# Refining a Nanobody Against a Beta-Lactamase: A Worked Example

The target was a beta-lactamase from Arcobacteraceae, and the sequence shown may be one domain of it. The binder was a nanobody of 118 residues. Both chains are numbered sequentially from their first residue.

Target sequence: MKKIVLFFILVKSLYAENFNDVTKALEKDDYKNAYTILKSLENKQDKNVLFELARLYDYGCWVRQNISEAVKYYKKAAALGHVEAKYNLGIIYYLGEDNLKNSDGKITACNKYMDEKDDIKPSLAVLQADDKEALNWFLKANKEGHSEAKNSINLICDSKPEICKQK

Starting binder sequence: QVQLQESGGGLVQAGGSLRLSCAASAAPWSVPGMGWYRQAPGKERAAAAAAHGGYTLSAADSVKGRFTISRDNAKNTVYLQMNSLKPEDTAVYYCAASRYGEGSERYWGQGTQVTVSS

Predicted starting complex, target first:
């Protein structure tokens, strides 16, 4: 076997193993290990890595909930074609940051966090609800065949038909 | 694979209450987009009171303040408490979840019928 083919196989195996390690860590609720691996891969232009990292900041698992960081990583994943990232951005802009915290306190199983001194501090600018921005993200997700995006579009358009009309 | 099992549906008179349960066979936080959806006869499926990744998403103004989502981590179970039920709440209620790391595929329960009589 030529060295070039062996090197390519080894490199591909390392990427697959590392992403498998993220998945395995998440399935065991090992969010510390998942976060560590995801951060080491964050500059590799991988939409799945960016999406999962965004999810940790979104829900507050190992890292405390940080909606500005979640949006940053979701936007990067969406730019690379991640469909669920587009849908989740729609949800975030539909609800606004203040409406997200009540749900997290009752739904997540995340009860272990990094030291507060190591956390990324939340933005002072609280993300406000924005139905037009939400609609735009839901439309992008719907164009890619997201199974629930149409329902969210209908929810917005039934309540605010003026932002959905094209004359 | 994520398997979801709903229970707690049934027939109830207007003004009554029901609590729906959804038990997940996988750890729910490895499946973070859990929520409740409903489908009335002849309508598209819409979020009833979604806990979509820890969010609440109301499908209609009529469900605001009447539905509450909670979770028992020890049982991997998410609940939908429905109060002050109205005939228009009649629908099949679905638990849904999305899985990490395998695209955006959403897993659905079988559905549980809720019927609210006048």
């Amino acid at each position: 076997m030529k060295k070039i083919v062996l090197f390519f196989i080894l490199v591909k195996s390392l990427y697959a193993e590392n992403f498998n390690d993220v998945t395995k860590a998440l399935e065991k609720d090992d969010y510390k290990n998942a976060y560590t691996i995801l951060k080491s891969l964050e500059n590799k232009q991988d939409k799945n890595v960016l999406f999962e990292l965004a999810r940790l900041y979104d829900y507050g698992c190992w890292v405390r909930q940080n909606i500005s960081e979640a949006v940053k990583y979701y936007k990067k994943a969406a730019a690379l074609g991640h469909v669920e990232a587009k849908y989740n951005l729609g949800i975030i802009y539909y609800l606004g940051e203040d409406n997200l915290k009540n749900s997290d306190g009752k739904i997540t199983a995340c009860n272990k966090y990094m030291d507060e001194k190591d956390d990324i501090k939340p933005s002072l600018a609280v993300l406000q609800a924005d139905d037009k921005e939400a609609l735009n993200w839901f439309l992008k997700a719907n164009k890619e065949g997201h199974s629930e995006a149409k329902n969210s579009i209908n929810l917005i358009c039934d309540s605010k038909p003026e932002i959905c009309k094209q004359k | 694979q994520v398997q979801l099992q709903e229970s707690g549906g049934g027939l109830v008179q207007a003004g009554g209450s029901l609590r729906l349960s959804c038990a997940a066979s996988a750890a729910p936080w490895s499946v973070p987009g859990m929520g409740w959806y409903r489908q009335a006869p002849g309508k598209e499926r819409a979020a009833a009171a979604a806990a979509h990744g820890g969010y609440t998403l109301s499908a209609a103004d009529s469900v605001k303040g009447r539905f509450t989502i909670s979770r028992d981590n020890a049982k991997n179970t998410v609940y939908l408490q429905m109060n002050s039920l109205k005939p228009e709440d009649t629908a099949v209620y679905y638990c849904a979840a999305s899985r990490y790391g395998e695209g955006s595929e959403r897993y659905w329960g079988q559905g549980t019928q809720v019927t609210v009589s006048s």

The site lay mostly on target helices. One stretch offered Y31, E52, R55, D58 and Y59, and another offered Y87, N88, I91, Y94 and L95. Loops around S103 to I107 and G145 to S147 bordered it, with E148 and N151 close by. It was therefore a mixed surface: aromatic and aliphatic patches set among charged residues.

The starting binder met it with all three CDRs. In CDR1, W29 packed on target Y31 and P32 on Y59. In CDR2, H52 packed on Y87 and hydrogen-bonded to N88, Y55 hydrogen-bonded to D58 and packed on L95 and L100, and L57 packed on I91 and Y94. In CDR3, Y100 packed on R55 and R106 on E148.

Both the structures and the binding outcomes below came from computation; nothing was measured. Each mutant was built on the running best and compared with it.

## 1. Y100L

The first edit replaced the aromatic Y100 of CDR3 with leucine. For the Y100L mutant, predicted affinity for the target rose relative to the running best, so it became the new running best. Y100 had packed on target R55, and L100 packed on the same residue. The smaller aliphatic side chain evidently sufficed for that contact, but the contacts did not show why it should do better.

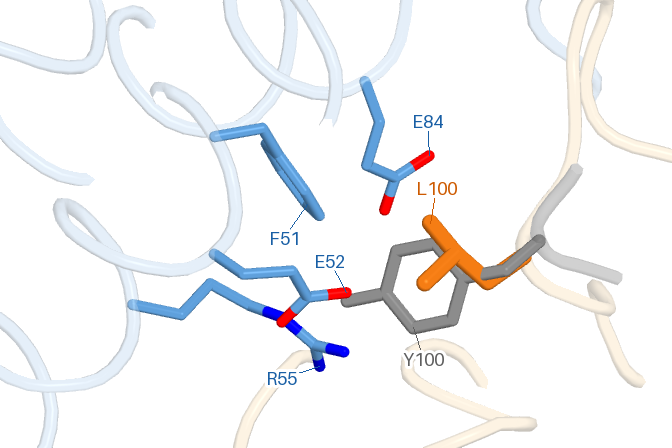
Close-up of the Y100L edit, with the old side chain in gray, the new one in orange and target residues F51, E52, R55 and E84 in blue. These views use one predicted model apiece and draw its polar contacts as dashes; the text counts only contacts that most of the models share.

## 2. R106L

This edit exchanged a charged CDR3 residue for an aliphatic one. Relative to the running best, R106L seemed to disfavor complex formation with the target, by prediction, and it was set aside. R106 had formed a salt bridge with target E148, whereas L106 made no steady contact. Binder Y55 also lost its hydrogen bond to the backbone of D58. The likely reason is charge: leucine cannot pair with an acidic residue.

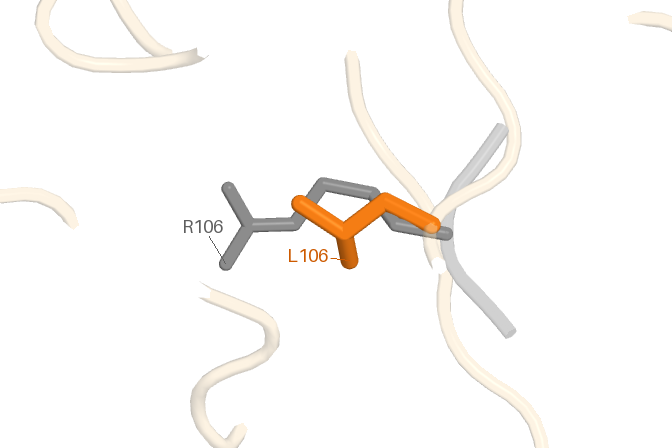
Close-up of the R106L edit, with no target residue near enough to be drawn.

## 3. S104G and R106L

Here R106L returned together with a second CDR3 edit, S104G. The pair was predicted to render the binder about as potent at binding the target as the running best, which stayed in place. The salt bridge to E148 was lost again, as was the Y55 hydrogen bond to the backbone of D58. The binder settled in a shifted pose, in which W108 packed on E148. Residue 104 made only slight contact, with E84 before the edit and with F51, R55 and E84 after it. Since R106L alone had been predicted worse, adding S104G appeared to offset the loss, perhaps through the new pose. S104G was not tried alone.

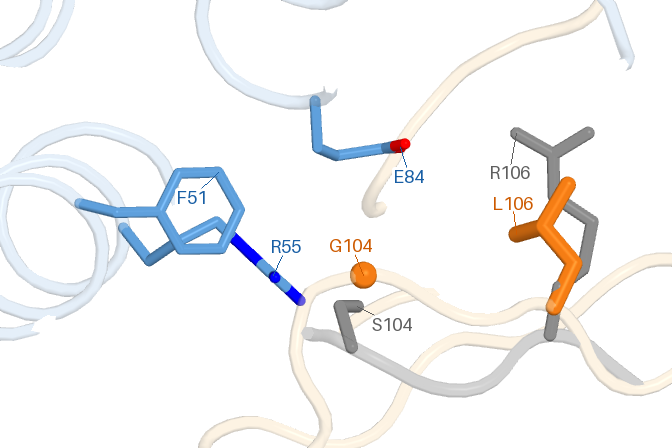
Close-up of the S104G and R106L edits, with target residues F51, R55 and E84.

## 4. L57Q

The next edit put a polar amide in place of an aliphatic side chain in CDR2. The L57Q mutant was scored against the running best, and its predicted binding was judged worse; it was not carried forward. In the running best's pose L57 had no steady target contact, and Q57 had none either. The pose shifted, and framework residue Y37 gained hydrogen bonds to E148 and N151 and packed on N151. These gains did not bring a better prediction, and the contacts leave the result unexplained.

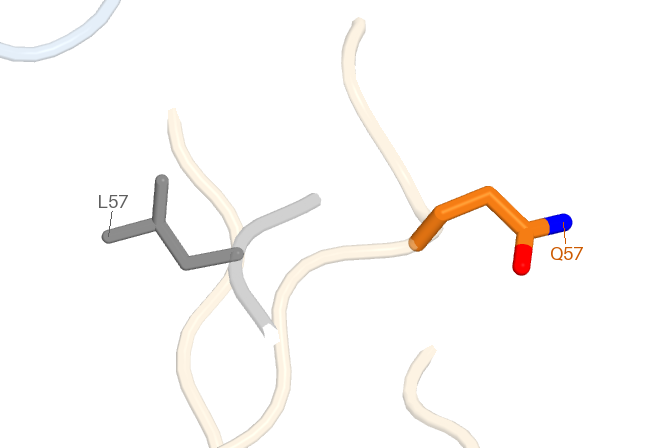
Close-up of the L57Q edit, with no target residue near enough to be drawn.

## 5. R106V

Position 106 was revisited with valine, a shorter aliphatic residue than leucine. With R106V introduced, the predicted affinity of the binder for the target fell, and the running best was kept. The salt bridge to target E148 disappeared, V106 found no steady contact, and Y55 lost a hydrogen bond to D58. As with R106L, the missing positive charge is the probable cause.

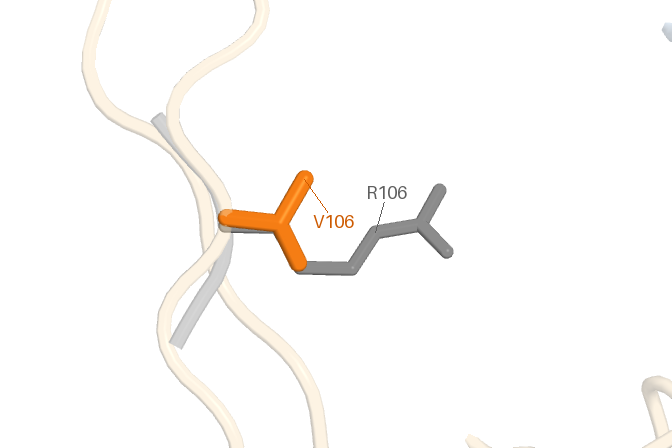
Close-up of the R106V edit, with no target residue near enough to be drawn.

## 6. Y55K

This edit replaced a CDR2 tyrosine with a flexible, positively charged lysine. In silico, Y55K should lower affinity for the target, and it was dropped. Y55 had hydrogen-bonded to both the side chain and the backbone of D58 and had packed on L100. K55 instead lay loosely near K101, N102 and S103. The pose shifted, H52 came to pack on L100, and the backbone of R99 hydrogen-bonded to R55. Lysine lacks the aromatic ring that tyrosine offered L100, which probably contributed.

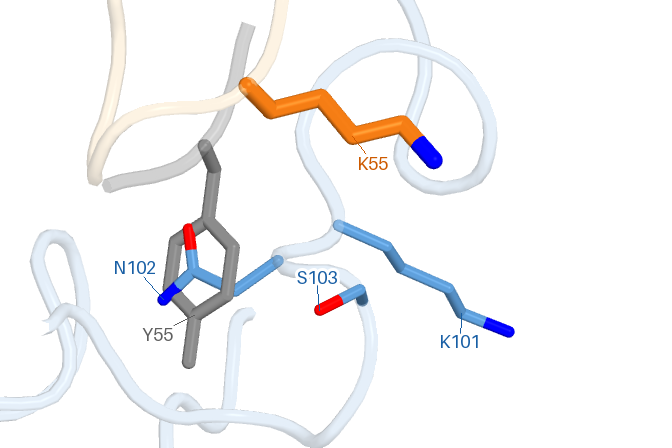
Close-up of the Y55K edit, with target residues K101, N102 and S103.

## 7. G103I

Glycine 103, in CDR3, was changed to the bulky, branched isoleucine. For the G103I mutant, predicted affinity for the target fell relative to the running best, which remained unchanged. G103 had made no steady contact, while I103 packed on target F51. Elsewhere R71 packed on I107 and the backbone of R99 hydrogen-bonded to R55, but Y55 lost its hydrogen bond to the backbone of D58. The added bulk may have disturbed that neighboring contact, at a cost greater than the new packing repaid.

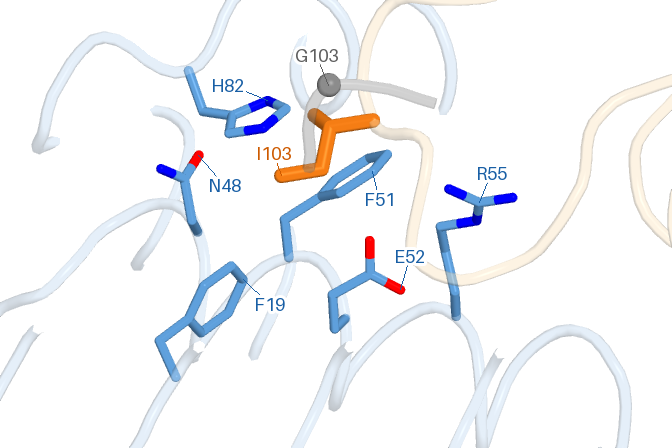
Close-up of the G103I edit, with target residues including F51, E52, R55 and H82.

## 8. L100N

Next, the leucine introduced at position 100 was exchanged for polar asparagine. Relative to the running best, L100N seemed to disfavor complex formation with the target strongly, according to the prediction, and it was rejected. L100 had packed on R55. For N100 the modelling did not settle on a trustworthy pose, so no contacts can be read from it. The loss of a nonpolar side chain is a plausible cause, but only that.

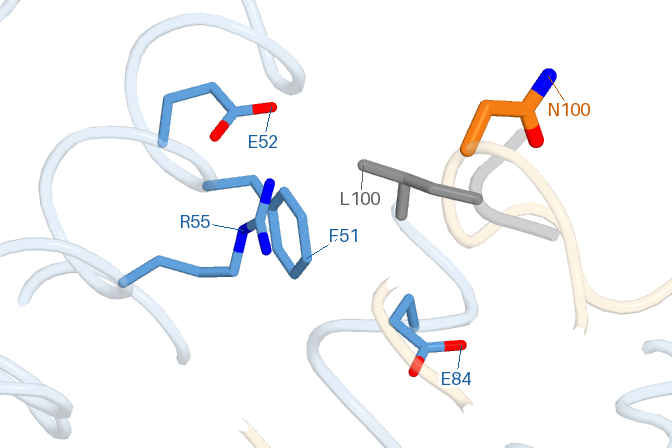
Close-up of the L100N edit, with target residues F51, E52, R55 and E84.

## 9. G54P

This edit turned a flexible CDR2 glycine into a rigid proline. G54P was predicted to render the binder far more potent at binding the target than the running best, and it was carried forward. G54 had made no steady contact. P54 packed on target Y59, and its backbone hydrogen-bonded to S103. The pose shifted, and with it W29 packed on C61, H52 hydrogen-bonded to E148 and Y55 packed on D58. Proline's nonpolar ring suits an aromatic neighbor such as Y59, which may account for part of the gain.

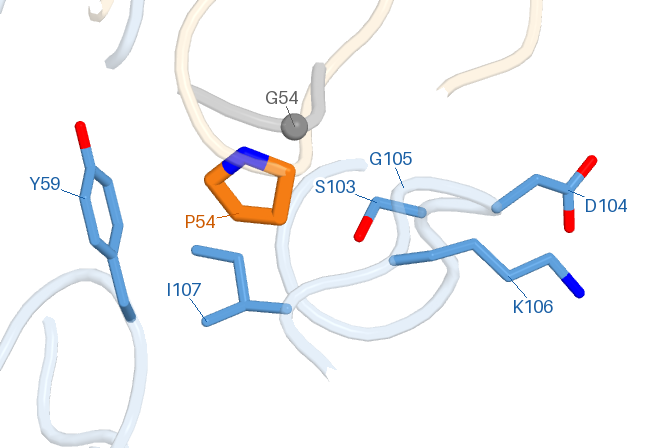
Close-up of the G54P edit, with target residues including Y59, S103, G105 and I107.

## 10. G103P

Position 103 was tried again, now with proline on the new running best. The G103P mutant was scored against it, and the predicted binding was judged equivalent, so the running best stood. P103 packed on target V83 and shared a backbone-to-backbone hydrogen bond with S147. Y37 gained a hydrogen bond to E148, and R106 a salt bridge with it. Against this, H52 lost its hydrogen bond to E148, N73 its packing on K106 and S104 its packing on H146. Gains and losses seem to have roughly cancelled.

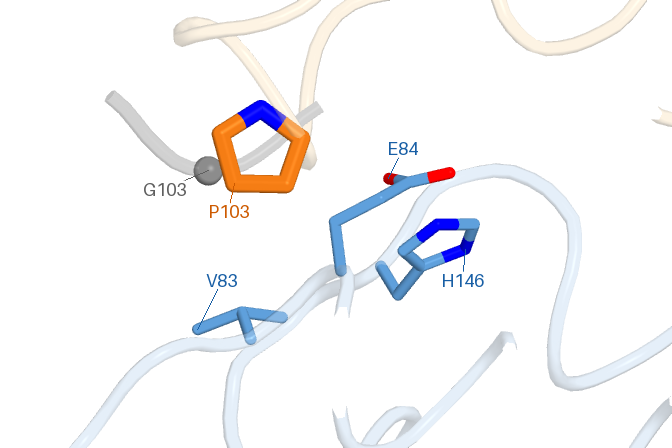
Close-up of the G103P edit, with target residues V83, E84 and H146.

## 11. L100N

The same asparagine edit was repeated in the G54P background. With L100N introduced, the predicted affinity of the binder for the target fell, and the edit was not kept. L100 had packed on target F51 and E84; N100 kept only F51. Y37 gained a hydrogen bond to E148 and R106 a salt bridge with it, while H52 lost its hydrogen bond there. Asparagine's polar side chain is a poorer partner for aromatic F51 than leucine, which fits the decline.

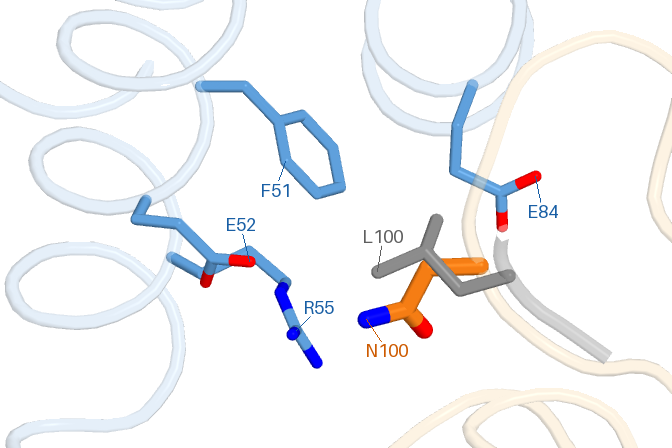
Close-up of the L100N edit in the G54P background, with target residues F51, E52, R55 and E84.

## 12. S58K

This edit replaced a small CDR2 serine with long, charged lysine. In silico, S58K should not alter affinity for the target, and the running best was unchanged. S58 had only grazed L155, whereas K58 packed on Y94. Framework residue N73 meanwhile lost both its packing on K106 and its hydrogen bond to that residue's backbone. The new contact and the lost ones may have balanced.

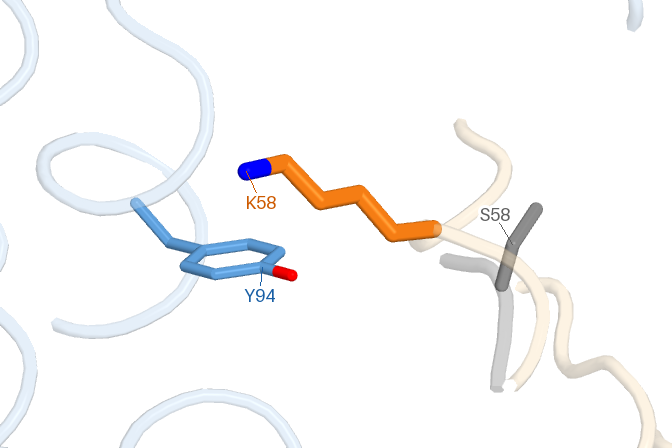
Close-up of the S58K edit, with target residue Y94.

## 13. P32Y

In CDR1, compact proline 32 was replaced by large, aromatic tyrosine. For the P32Y mutant, predicted affinity for the target fell far below that of the running best, and the edit was discarded. P32 had made only a slight contact with E84. No reliable pose emerged for the mutant, so its contacts cannot explain the drop. Tyrosine's extra bulk may have been hard to accommodate.

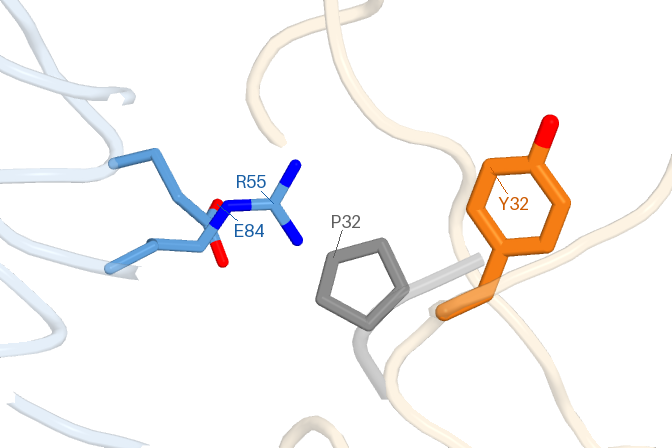
Close-up of the P32Y edit, with target residues R55 and E84.

## 14. P28I and S58P

Two edits came together: P28I in CDR1 and S58P in CDR2. Relative to the running best, the pair seemed to favor complex formation with the target, as predicted, and both were carried forward. P28 had made no steady contact, but I28 packed on target I107. S58 had only grazed L155, but P58 packed on Y94. W29 exchanged a hydrogen bond to E52 for one to Y31, and N73 lost its contacts with K106. Both new side chains placed nonpolar surface against nonpolar or aromatic partners, a plausible source of the gain, though the two contributions cannot be separated.

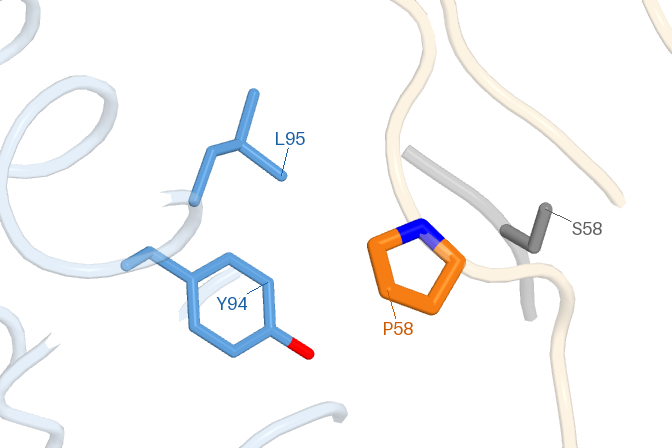
Close-up of the S58P edit, with target residues Y94 and L95.

## 15. Y55R and R106L

This mutant joined Y55R in CDR2 to R106L in CDR3. The pair was predicted to render the binder less potent at binding the target than the running best, which was retained. Y55 had hydrogen-bonded to D58 and Q65 and packed on D58, Y59, L95, L100 and S103. R55 formed a salt bridge with D58 but no longer contacted Q65, Y59 or S103. L106 still packed on S147 but lost R106's hydrogen bond to that residue's backbone. H52, S98 and S104 each lost a contact as well. A new charge pair apparently did not make up for the narrower set of contacts, and the share of each edit is unknown.

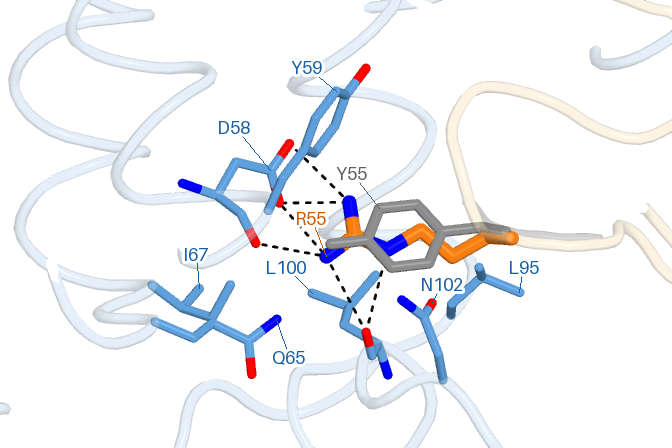
Close-up of the Y55R edit from the mutant that also carried R106L, with target residues including D58, Y59, Q65, L95 and L100.

## 16. E105K

Here a CDR3 charge was reversed, from glutamate to lysine. The E105K mutant was scored against the running best, and its predicted binding was judged far worse; it went no further. E105 had only grazed S147, and K105 made no steady contact. The pose shifted: P32 packed on Y59, Y37 packed on E148 and H52 hydrogen-bonded to D58. However, I28 lost I107, W29 lost its packing on L26, and the W29 backbone lost its hydrogen bond to R55. The loss of these CDR1 contacts fits the drop, but why this edit moved the binder is not evident.

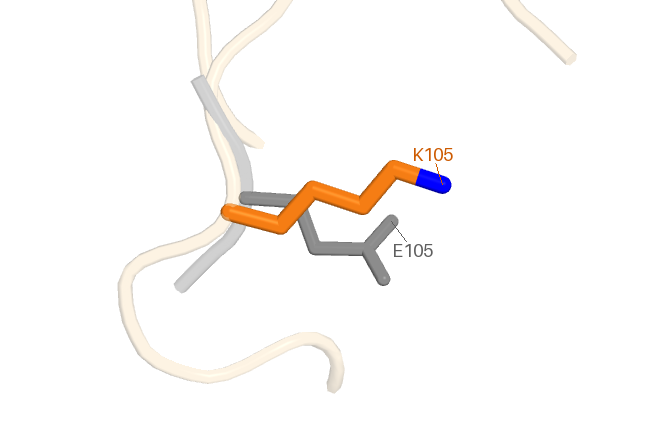
Close-up of the E105K edit, with no target residue near enough to be drawn.

## 17. I28L

Isoleucine 28 was exchanged for leucine, an isomer of equal size and similar polarity. With I28L introduced, the predicted affinity of the binder for the target fell sharply, and I28 was kept. I28 had packed on target I107; L28 made no steady contact. W29 regained a hydrogen bond to E52 but lost the one to Y31, A47 lost its packing on N151, and H52 lost a hydrogen bond to E84. R106 gained a salt bridge with E148, and A27 packed on E27. The side chain's branching, rather than its greasiness, seems to have mattered here.

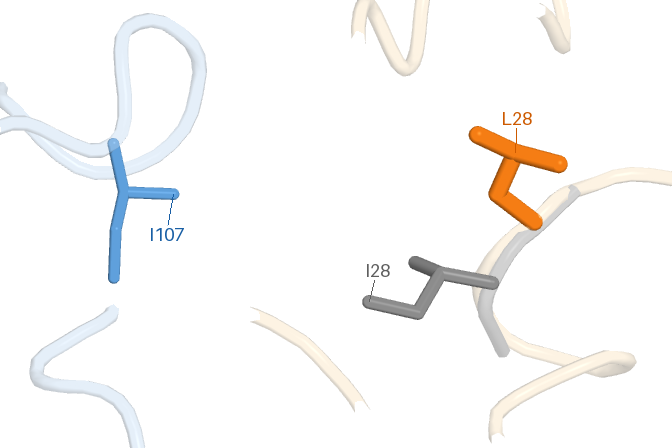
Close-up of the I28L edit, with target residue I107.

## 18. Y55R and S104G

Arginine returned at position 55, this time with S104G in CDR3. In silico, the pair should lower affinity for the target, and the running best was left as it was. R55 again formed a salt bridge with D58 and packed on L95 and L100, but gave up contacts with Q65, Y59 and S103. S104 had packed on H146 and S147 and hydrogen-bonded to S147, while G104 made no steady contact. H52 also lost its packing on I91, and N73 its hydrogen bond to the backbone of G105. Glycine has no side chain with which to replace serine's contacts, so both edits may have contributed.

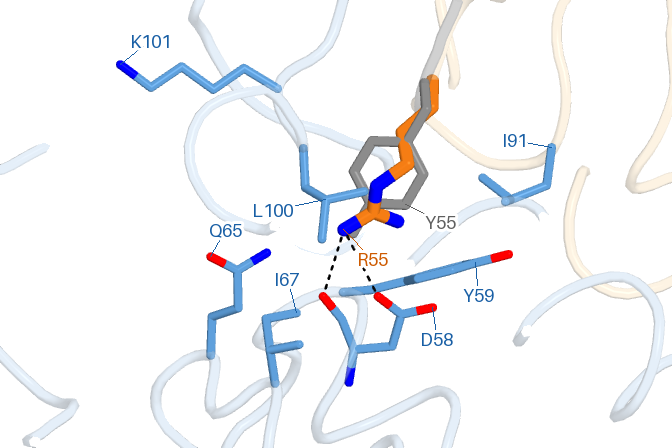
Close-up of the Y55R edit from the mutant that also carried S104G, with target residues including D58, Y59, Q65, I91 and L100.

## The best design

The overall best was the mutant carrying P28I and S58P on top of Y100L and G54P. It was predicted to bind far better than the starting binder.

Final binder sequence: QVQLQESGGGLVQAGGSLRLSCAASAAIWSVPGMGWYRQAPGKERAAAAAAHGPYTLPAADSVKGRFTISRDNAKNTVYLQMNSLKPEDTAVYYCAASRLGEGSERYWGQGTQVTVSS

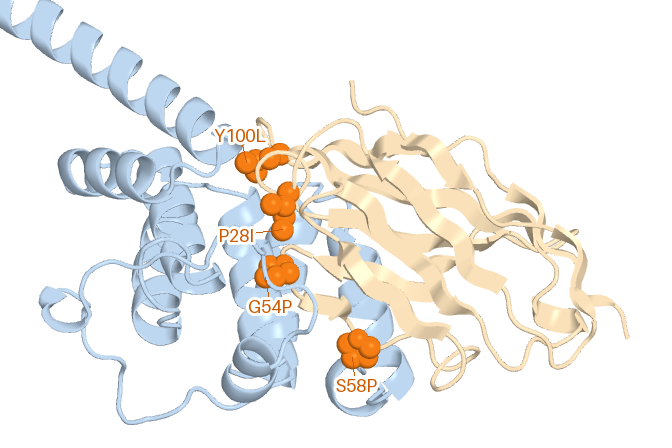
The whole final complex, with the target in pale blue, the binder in pale orange and the side chains that differ from the start as orange spheres.

## What this target wants from a binder

The predictions favor a broad CDR2 contact. Position 55 should stay tyrosine: lysine was predicted worse alone, and arginine worse in two pairs, even with a salt bridge to D58. Proline at 54, against Y59, accompanied the largest predicted gain. Position 58 tolerated lysine, and proline there was part of a favorable pair. L57 is best left nonpolar, on the evidence of one unexplained loss with glutamine.

In CDR1, W29 reached several target residues in the final model. Isoleucine at 28, facing I107, was favored over leucine, although its advantage over proline was seen only alongside S58P. Tyrosine at 32 is best avoided.

In CDR3, position 100 favored leucine over tyrosine, and asparagine was predicted worse in both backgrounds. Arginine is the safer choice at 106: both aliphatic replacements were predicted worse alone, though S104G appeared to offset one of them. Serine at 104 made useful-looking contacts in the final model, but glycine there was never tested by itself. Position 103 accepted proline without gain and disfavored isoleucine, in different backgrounds. Reversing the charge of E105 should be avoided.

Overall, the predictions favor nonpolar side chains against I107, Y59, Y94 and F51, a tyrosine beside D58, and caution with new charge or bulk elsewhere.